# Nanobody edits against UPF0235 protein GGD88_003642

The target is UPF0235 protein GGD88_003642, from Rhodospirillaceae: MTDWADPESDAALPLTPDPEGARLVVRLTPKAARDGIEGLAADADGRPHLRVSVTAVPEAGKANAALVGLLAKRWKLPKRAIAVVAGATDRRKTLRITADAATVEDLTRRLRSLPRR

The starting binder is a 121-residue nanobody: DVQLVESGGGLVQAGGSLRLSCAASGFTYGFYSDYWGRQAPGKGREWVSGIRPLSGSTAYASSVKGRFTISRDNAKNTLYLQMNNLKPEDTALYYCARLERRFGSRSKLYWGQGTQVTVSS

Predicted starting complex, target first:
């Protein structure tokens, strides 16, 4: 069991904590074969994001609702704790996660365990 | 500009204790993860301890757990490493680092220049 992370590993995380919770950058692939949290990646500028796939169509609202539902279920959060606050019509989205510091620490551990894509 | 400056290193006999300090200056705001690392001559860099922003949760490498304690005084903008029961294998250049997490951008890692710790048997 490791309770340790190094700064390079932490720098690669797309989750940015703040006093009200965290913000998360996601790259969403709609119309996928299955729902899934695929892993961590970075764009060409080195900016990290979480890759997520949903089966829902990319029409406004449907893919976003599926994304929120998937994350809420996987992370055991109420759906109201997760909101799309930017990029509603883009594949690259910003989510606001409202949570206490302990929950954000748990999310950090979950994200750190994901594969690098 | 931002700066991290370590102090408190020195020569100590095995079994002894030292307290390292890392004074941070020029950082205007933000929620930082802070870390202590070390590098012995001819060896790779090893991260030994970290402390998270907001929660203040701490973590340690297995080689130092139970002997080293990280702490942070936000009012003084200073990070500490209390090192007890020092062993010759703890001999290294000790440096602090600070991770500035910037939403939507690449995070930036700042480094100190280090302070030497030498543990004689």
């Amino acid at each position: 069991m490791t309770d340790w992370a190094d700064p390079e590993s932490d720098a690669a995380l797309p989750l940015t904590p703040d006093p009200e919770g965290a913000r998360l950058v996601v790259r969403l692939t709609p119309k996928a074969a299955r729902d899934g949290i695929e892993g961590l990646a970075a764009d060409a500028d080195g900016r990290p994001h979480l890759r997520v796939s949903v089966t829902a169509v990319p029409e406004a609202g449907k893919a976003n609702a599926a994304l929120v539902g998937l994350l809420a279920k996987r992370w055991k959060l109420p759906k109201r704790a997760i909101a799309v606050v930017a990029g509603a019509t883009d594949r690259r989205k910003t989510l606001r996660i409202t949570a206490d510091a302990a929950t954000v620490e748990d999310l950090t551990r979950r994200l750190r365990s994901l594969p690098r894509r | 500009d931002v700066q991290l400056v370590e102090s408190g290193g020195g020569l100590v006999q095995a079994g002894g204790s030292l307290r390292l300090s890392c004074a941070a200056s020029g950082f205007t705001y933000g929620f930082y993860s802070d870390y202590w690392g070390r590098q012995a001559p001819g060896k790779g860099r090893e991260w030994v301890s970290g402390i998270r922003p907001l929660s203040g949760s701490t973590a340690y490498a297995s080689s130092v757990k139970g002997r080293f304690t990280i702490s942070r005084d936000n009012a003084k903008n200073t990070l500490y490493l209390q090192m007890n029961n020092l062993k010759p294998e703890d001999t290294a250049l000790y440096y602090c680092a600070r991770l500035e997490r910037r939403f939507g951008s690449r995070s930036k890692l700042y480094w100190g220049q280090g302070t030497q710790v030498t543990v004689s048997s």

The site spans the target's acidic N-terminal stretch from Trp4 to Ala11, the segment from Leu15 to Pro19, a strand surface around Val25 and a helix bearing Glu105. Numbering is sequential along each chain, without an antibody scheme. All structures and binding outcomes here are computed, not measured.

1. Binder Tyr35, in CDR1, rests on target Pro7 and hydrogen-bonds to Asp10, while Arg101, in CDR3, bonds to the backbone of target Leu15. Would Y35P with R101K tighten or loosen the grip? Loosen it greatly, by prediction. No reliable bound arrangement emerges. Proline lacks tyrosine's aromatic ring and hydroxyl, a plausible cost, though either edit could be responsible. The start remains the running best.

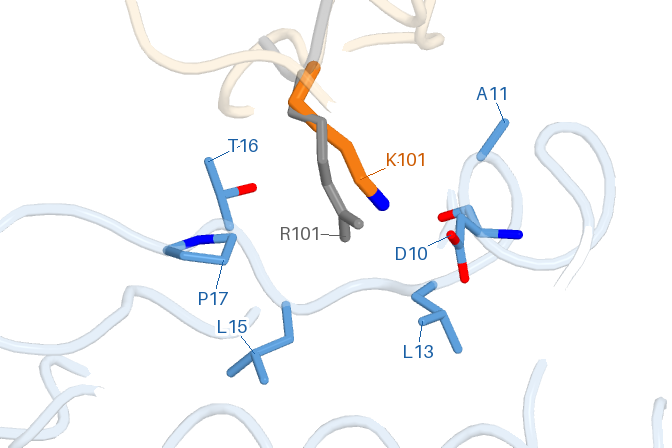
R101K laid onto the earlier pose near target Leu15 and Pro17, with the old side chain gray, the new one orange and target residues blue. Throughout, dashed lines are the polar contacts of just the one model drawn; the text follows the consensus of the predictions, so the two can differ.

2. In CDR2, binder Arg52 forms salt bridges with target Asp10 and Glu105 but lies near the positive Arg112. Weaker or stronger: the binder with R52T? Neither, as modelled. Threonine hydrogen-bonds to target Glu105, and binder Leu54 shifts from target Pro17 and Asp18 to Ala101. Relief from repulsion may offset the lost bridges. The edit is not kept.

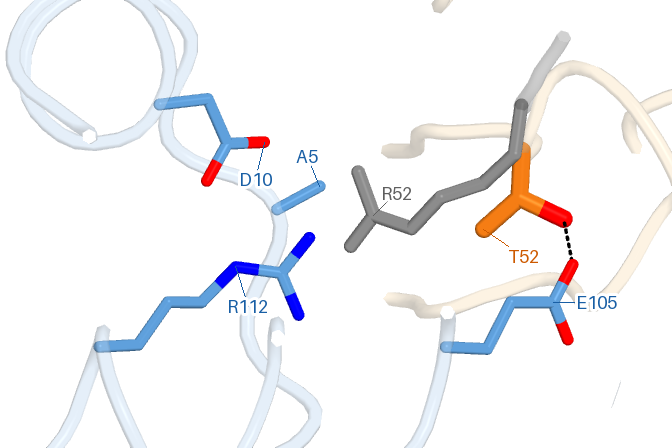
R52T beside target Asp10, Glu105 and Arg112.

3. Return to binder Tyr35, on target Pro7 and Asp10, and binder Arg101, at target Leu15. Is Y35D with R101E an upgrade over the running best? No, it's a steep predicted downgrade. The mutant finds no convincing pose, perhaps because two new carboxylates face the already negative target Asp10.

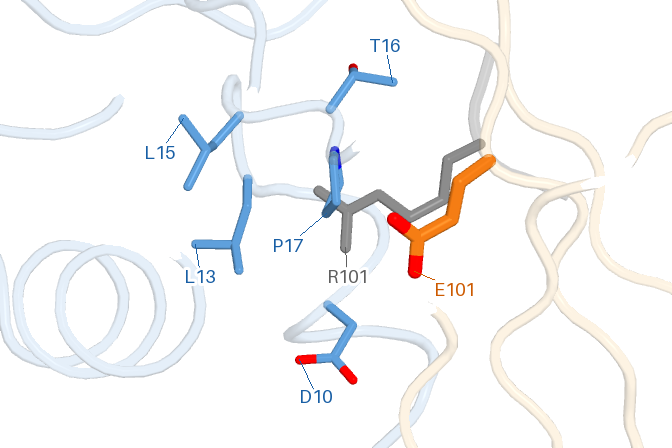
R101E laid onto the earlier pose, with target Asp10, Leu15 and Pro17.

4. What would you expect if R52H replaced the binder arginine that bridges target Asp10 and Glu105? Expect roughly unchanged binding. Histidine nestles against target Trp4, Val104, Glu105 and Thr108, hydrogen-bonding to the last. This packing seems only to repay the lost salt bridges, and Arg52 stays.

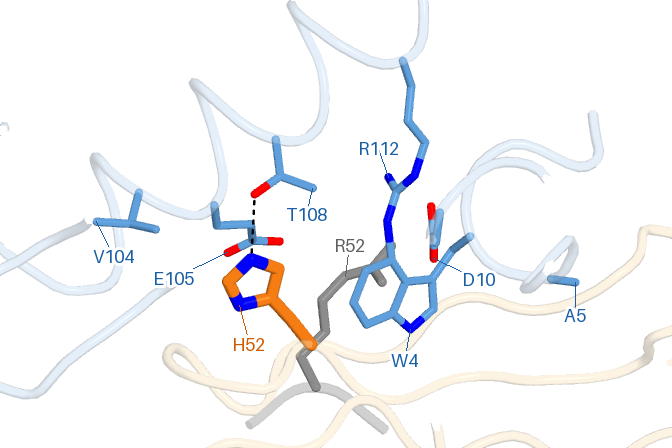
R52H among target Trp4, Val104, Glu105 and Thr108.

5. Binder Arg52 pairs with target Asp10 and Glu105, and its CDR2 neighbor Leu54 lies against target Pro17 and Asp18. How does R52K with L54N alter the interaction? The modelled interaction is diminished. Lysine keeps only the Asp10 bridge and remains near target Arg112, while asparagine just grazes Asp18. Lost nonpolar packing and unrelieved repulsion may both contribute.

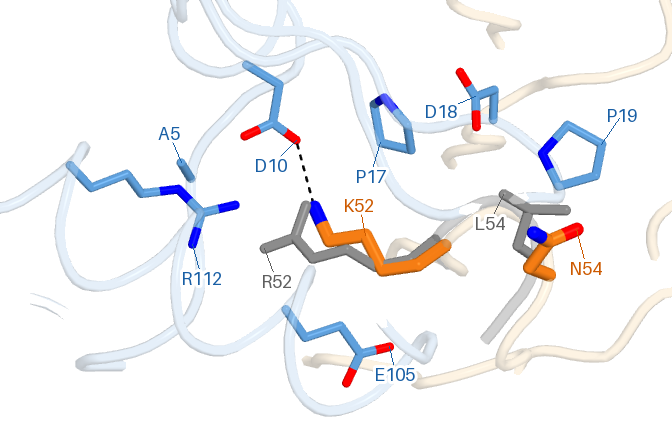
R52K and L54N with target Asp10, Pro17, Asp18 and Glu105.

6. In CDR1, binder Phe31 leans on target Pro19, and binder Tyr35 holds target Pro7 and Asp10. Would the mutant with F31G and Y35R be preferred over the running best? No, the running best is predicted to bind far better. The mutant cannot be placed with confidence. Removing two aromatic rings probably leaves both prolines poorly covered, though the edits cannot be judged separately.

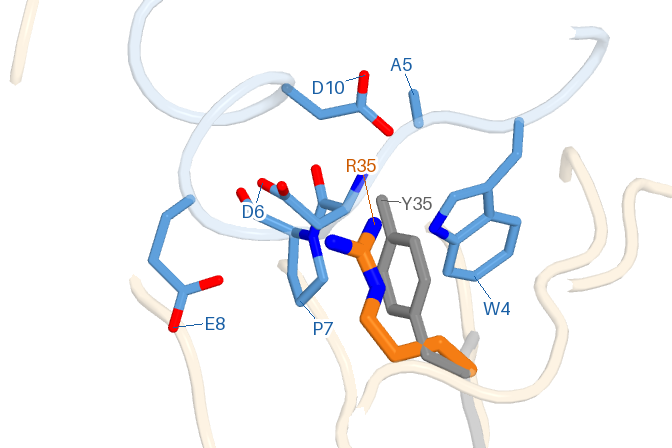
Y35R laid onto the earlier pose, with target Trp4, Pro7 and Asp10.

7. Binder Leu99, in CDR3, sits against target Asp10 and Ala11. Would L99H tighten or loosen the grip? Loosen it sharply, the prediction says. This edit alone leaves no dependable pose, suggesting that a rigid, polar ring fits badly where leucine meets the small alanine.

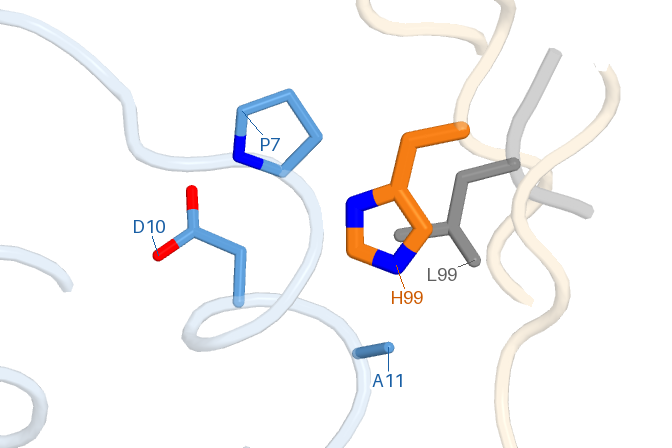
L99H near target Pro7, Asp10 and Ala11.

8. Binder Leu54 touches target Pro17 and Asp18, and binder Leu99 touches target Asp10 and Ala11. Weaker or stronger: the binder with L54H and L99N? Much weaker, as computed, with no clear bound position. A second polar replacement at 99 fits a need for nonpolar packing there, although L54H may share the blame.

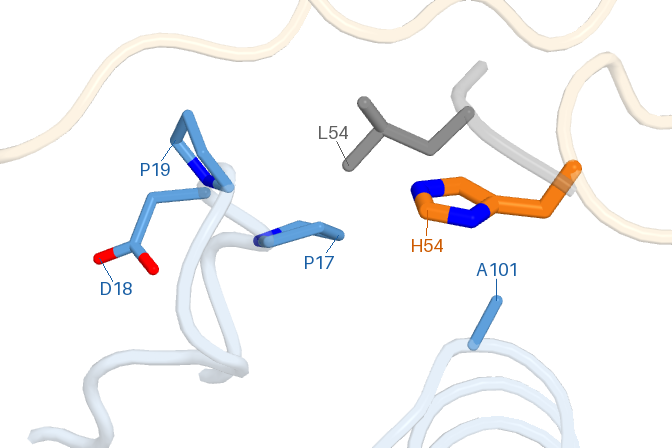
L54H near target Pro17, Asp18, Pro19 and Ala101.

9. Late in CDR3, binder Leu109 covers target Pro7. Is L109E an upgrade over the running best? No, it's a large downgrade in predicted binding. No trustworthy complex results. Glutamate probably gives the proline a poor packing partner while bringing negative charge toward target Glu8.

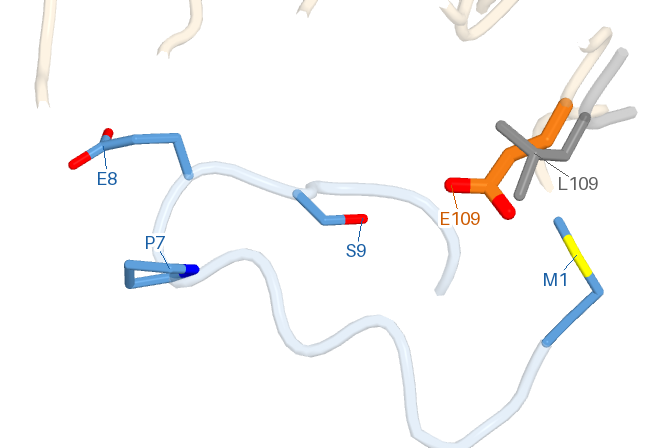
L109E beside target Pro7, Glu8 and Ser9.

10. Binder Arg101 bonds to the backbone of target Leu15, and Ser105, also in CDR3, only brushes target Arg47. What would you expect from R101Y with S105E? Expect stronger binding, probably. Tyr101 settles on target Pro17, and binder Glu105 lightly meets target Arg47 and Pro48. Binder Arg106 moves its hydrogen bond from the backbone of target Asp45 to that of Glu8, and binder Ser107 gains a backbone-to-backbone bond with target Ala11. Ring packing and charge attraction may both help, but neither edit is tested alone. Both are carried forward in the new running best.

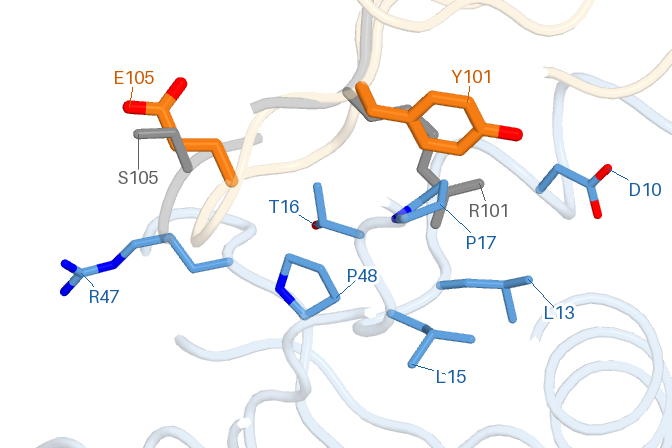
R101Y and S105E with target Leu15, Pro17, Arg47 and Pro48.

11. Binder Arg52 now rests against target Glu105, still near Arg112, while Arg102 in CDR3 skims target Thr16. How does R52W with R102P alter the interaction? It is predicted to diminish. Tryptophan lies against target Arg112 and proline still skims Thr16, but binder Phe103 loses target Thr16, Val25 and Thr94. Proline may bend CDR3 unfavorably, or the bulky tryptophan may shift the binder.

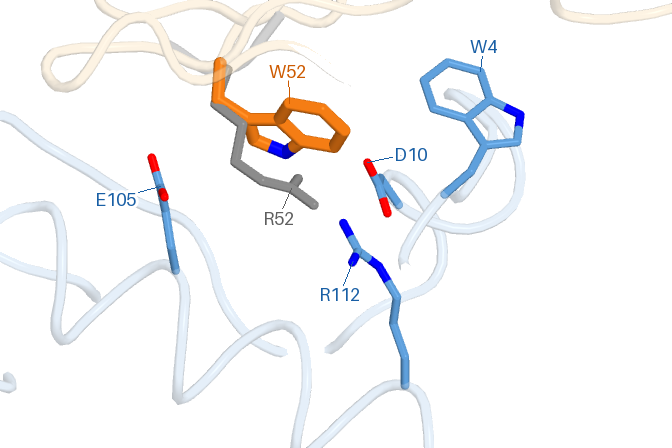
R52W among target Trp4, Asp10, Glu105 and Arg112.

12. Binder Phe103, in CDR3, spreads across target Thr16, Arg23, Val25 and Thr94. Would the F103V mutant be preferred over the running best? No; neither is predicted to bind better. Valine retains Thr16 and Arg23, while binder Tyr101 and Glu105 gain packing with target Thr16 and Arg47 respectively. Those gains may make up for the smaller side chain. Phe103 stays.

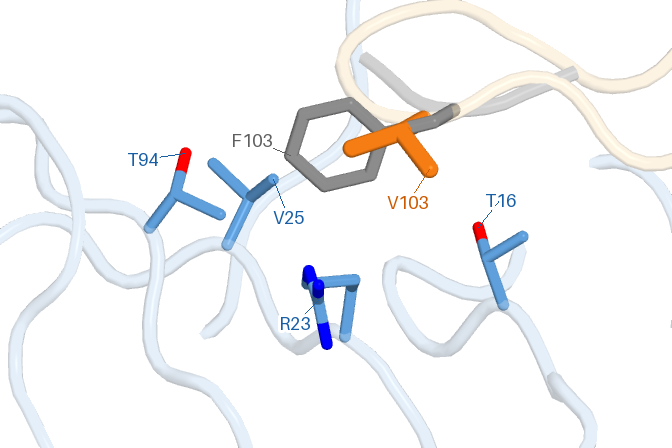
F103V against target Thr16, Arg23, Val25 and Thr94.

13. Binder Tyr35 and Leu109 share target Pro7, the first also reaching Asp10 and the second Glu8. Would Y35M with L109N tighten or loosen the grip? Loosen it severely, in the model, leaving no credible pose. Methionine cannot supply tyrosine's hydroxyl and asparagine offers little nonpolar surface, so the hold around Pro7 may suffer twice.

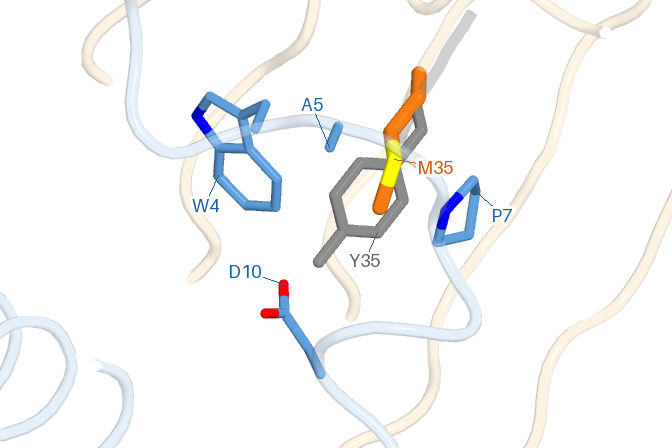
Y35M near target Trp4, Pro7 and Asp10.

14. Binder Ser107, in CDR3, presses on target Ala11 and bonds to its backbone, while binder Tyr35 engages target Pro7 and Asp10. Weaker or stronger: the binder with Y35K and S107K? Far weaker, by prediction. Its placement becomes uncertain. A positive charge near Asp10 may be no substitute for tyrosine's shape, and a long lysine at 107 could crowd the paired backbones.

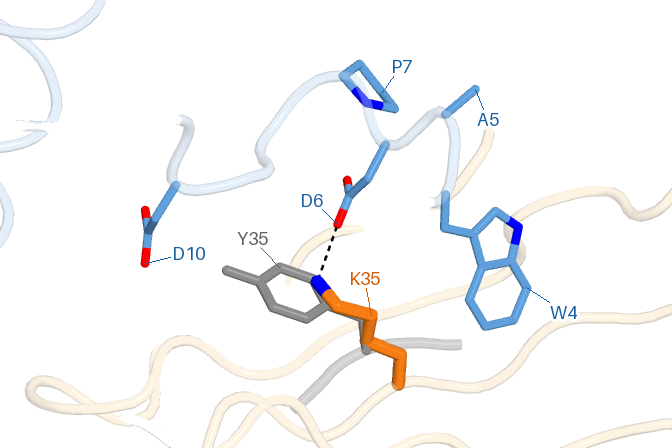
Y35K near target Trp4, Asp6, Pro7 and Asp10.

15. Binder Glu105 makes only glancing contact with target Arg47 and Pro48. Is E105R an upgrade over the running best? No, it's a major computed downgrade, with no reliable pose. Such light contacts hardly explain the size of the loss. Repulsion from target Arg47 is plausible, since both serine and glutamate are accommodated here.

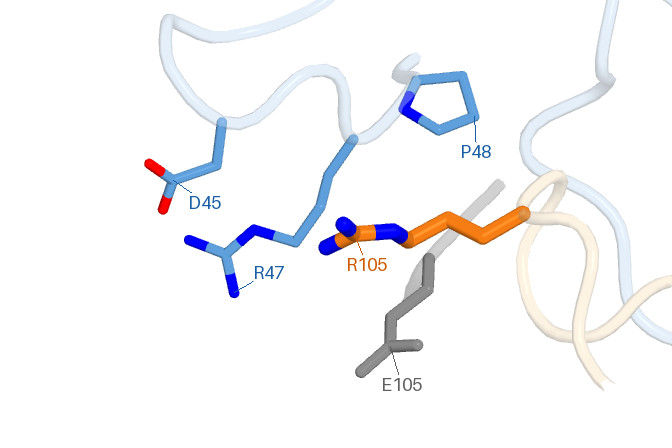
Binder edit E105R beside target Asp45, Arg47 and Pro48.

16. Binder Arg102 scarcely reaches target Thr16, while binder Leu109 lies on target Pro7 and Glu8. What would you expect from R102Y with L109Y? Expect weaker binding, likely. Both tyrosines keep their predecessors' partners, and binder Tyr35 even adds target Asp6. The contacts do not explain this loss.

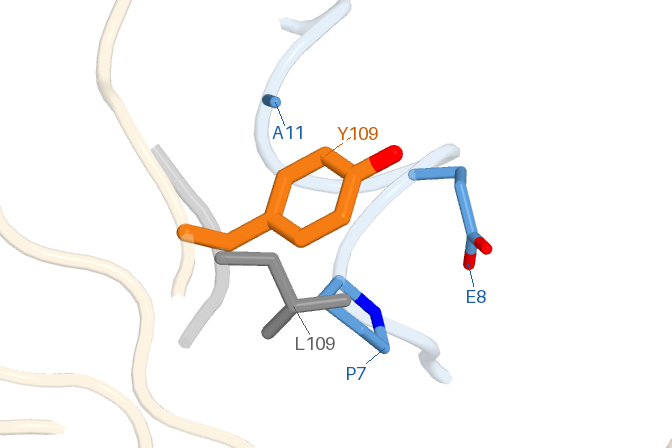
L109Y with target Pro7, Glu8 and Ala11.

17. Binder Ser55, in CDR2, grazes target Ala101 and Glu105. Binder Arg106 bonds to the backbone of target Glu8 and lies along Ala11 and Ala12. How does S55H with R106L alter the interaction? The computed interaction is diminished. Histidine finds no lasting partner, and leucine turns to target Arg47. Binder Ser107 loses its backbone bond, and binder Phe103 leaves target Val25 and Thr94. Arg106 may brace CDR3, though this pair cannot establish that.

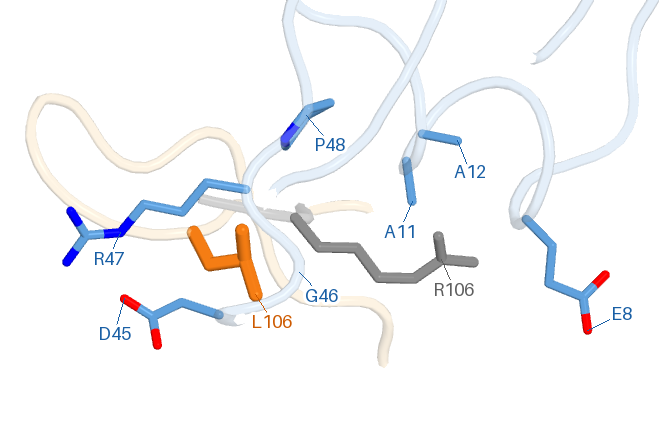
R106L among target Glu8, Ala11, Ala12 and Arg47.

18. Binder Phe31, in CDR1, rests on target Asp18 and Pro19. Would the F31V mutant be preferred over the running best? Yes, it is predicted to bind better. Valine meets target Pro17, as does binder Pro53. Binder Arg52 gains a salt bridge with target Asp3 and now lies near target Arg109 instead of Arg112. The smaller side chain probably lets CDR1 and CDR2 settle around Pro17. The edit is kept.

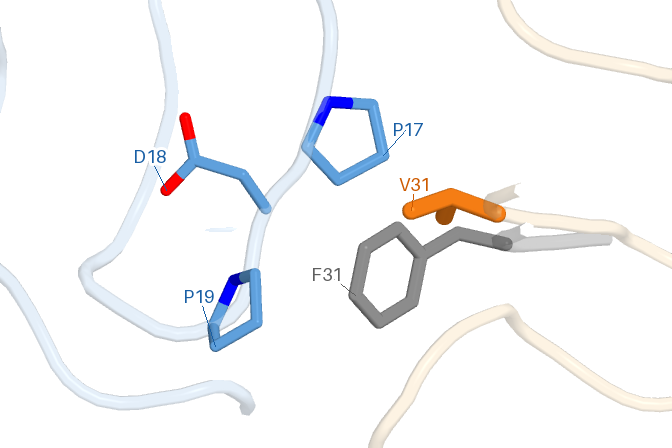
F31V beside target Pro17, Asp18 and Pro19.

The best design overall carries F31V, R101Y and S105E and is predicted to bind far better than the start: DVQLVESGGGLVQAGGSLRLSCAASGFTYGVYSDYWGRQAPGKGREWVSGIRPLSGSTAYASSVKGRFTISRDNAKNTLYLQMNNLKPEDTALYYCARLEYRFGERSKLYWGQGTQVTVSS

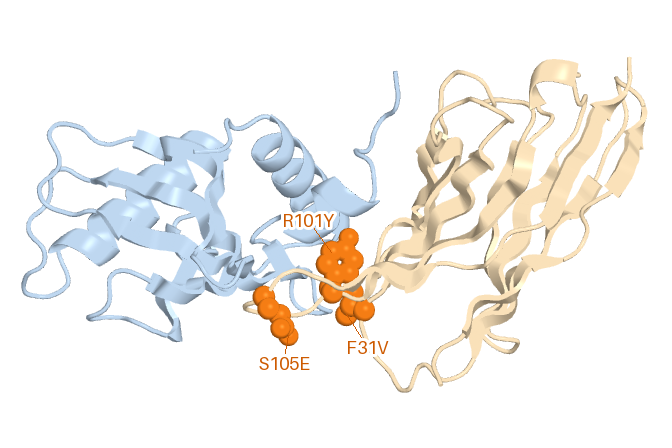
The whole final complex, with the target pale blue, the binder pale orange and side chains that differ from the start as orange spheres.

So what does this target want from a binder? Along its N-terminal stretch, the predictions favor nonpolar and aromatic packing: binder Leu99 on target Asp10 and Ala11, and binder Leu109 and Tyr35 on target Pro7, with the tyrosine bonding to Asp10. Every mutant lacking Tyr35 fares far worse, though each carries a second edit. Binder framework residues Trp47 and Ala59 cover target Trp4 but go untested.

Around target Pro17, the predictions favor a compact valine at binder position 31 and, on evidence from paired edits, Leu54 and Tyr101. Paired edits also support keeping binder Arg106 and Ser107, which bond to the target backbone. There is more freedom at binder position 52, which accepts threonine or histidine, and at 103, which accepts valine.

The clearest things to avoid in the binder, as modelled, are histidine at 99, a negative charge at 109 beside target Glu8, and a positive charge at 105, where the favored design presents glutamate to target Arg47.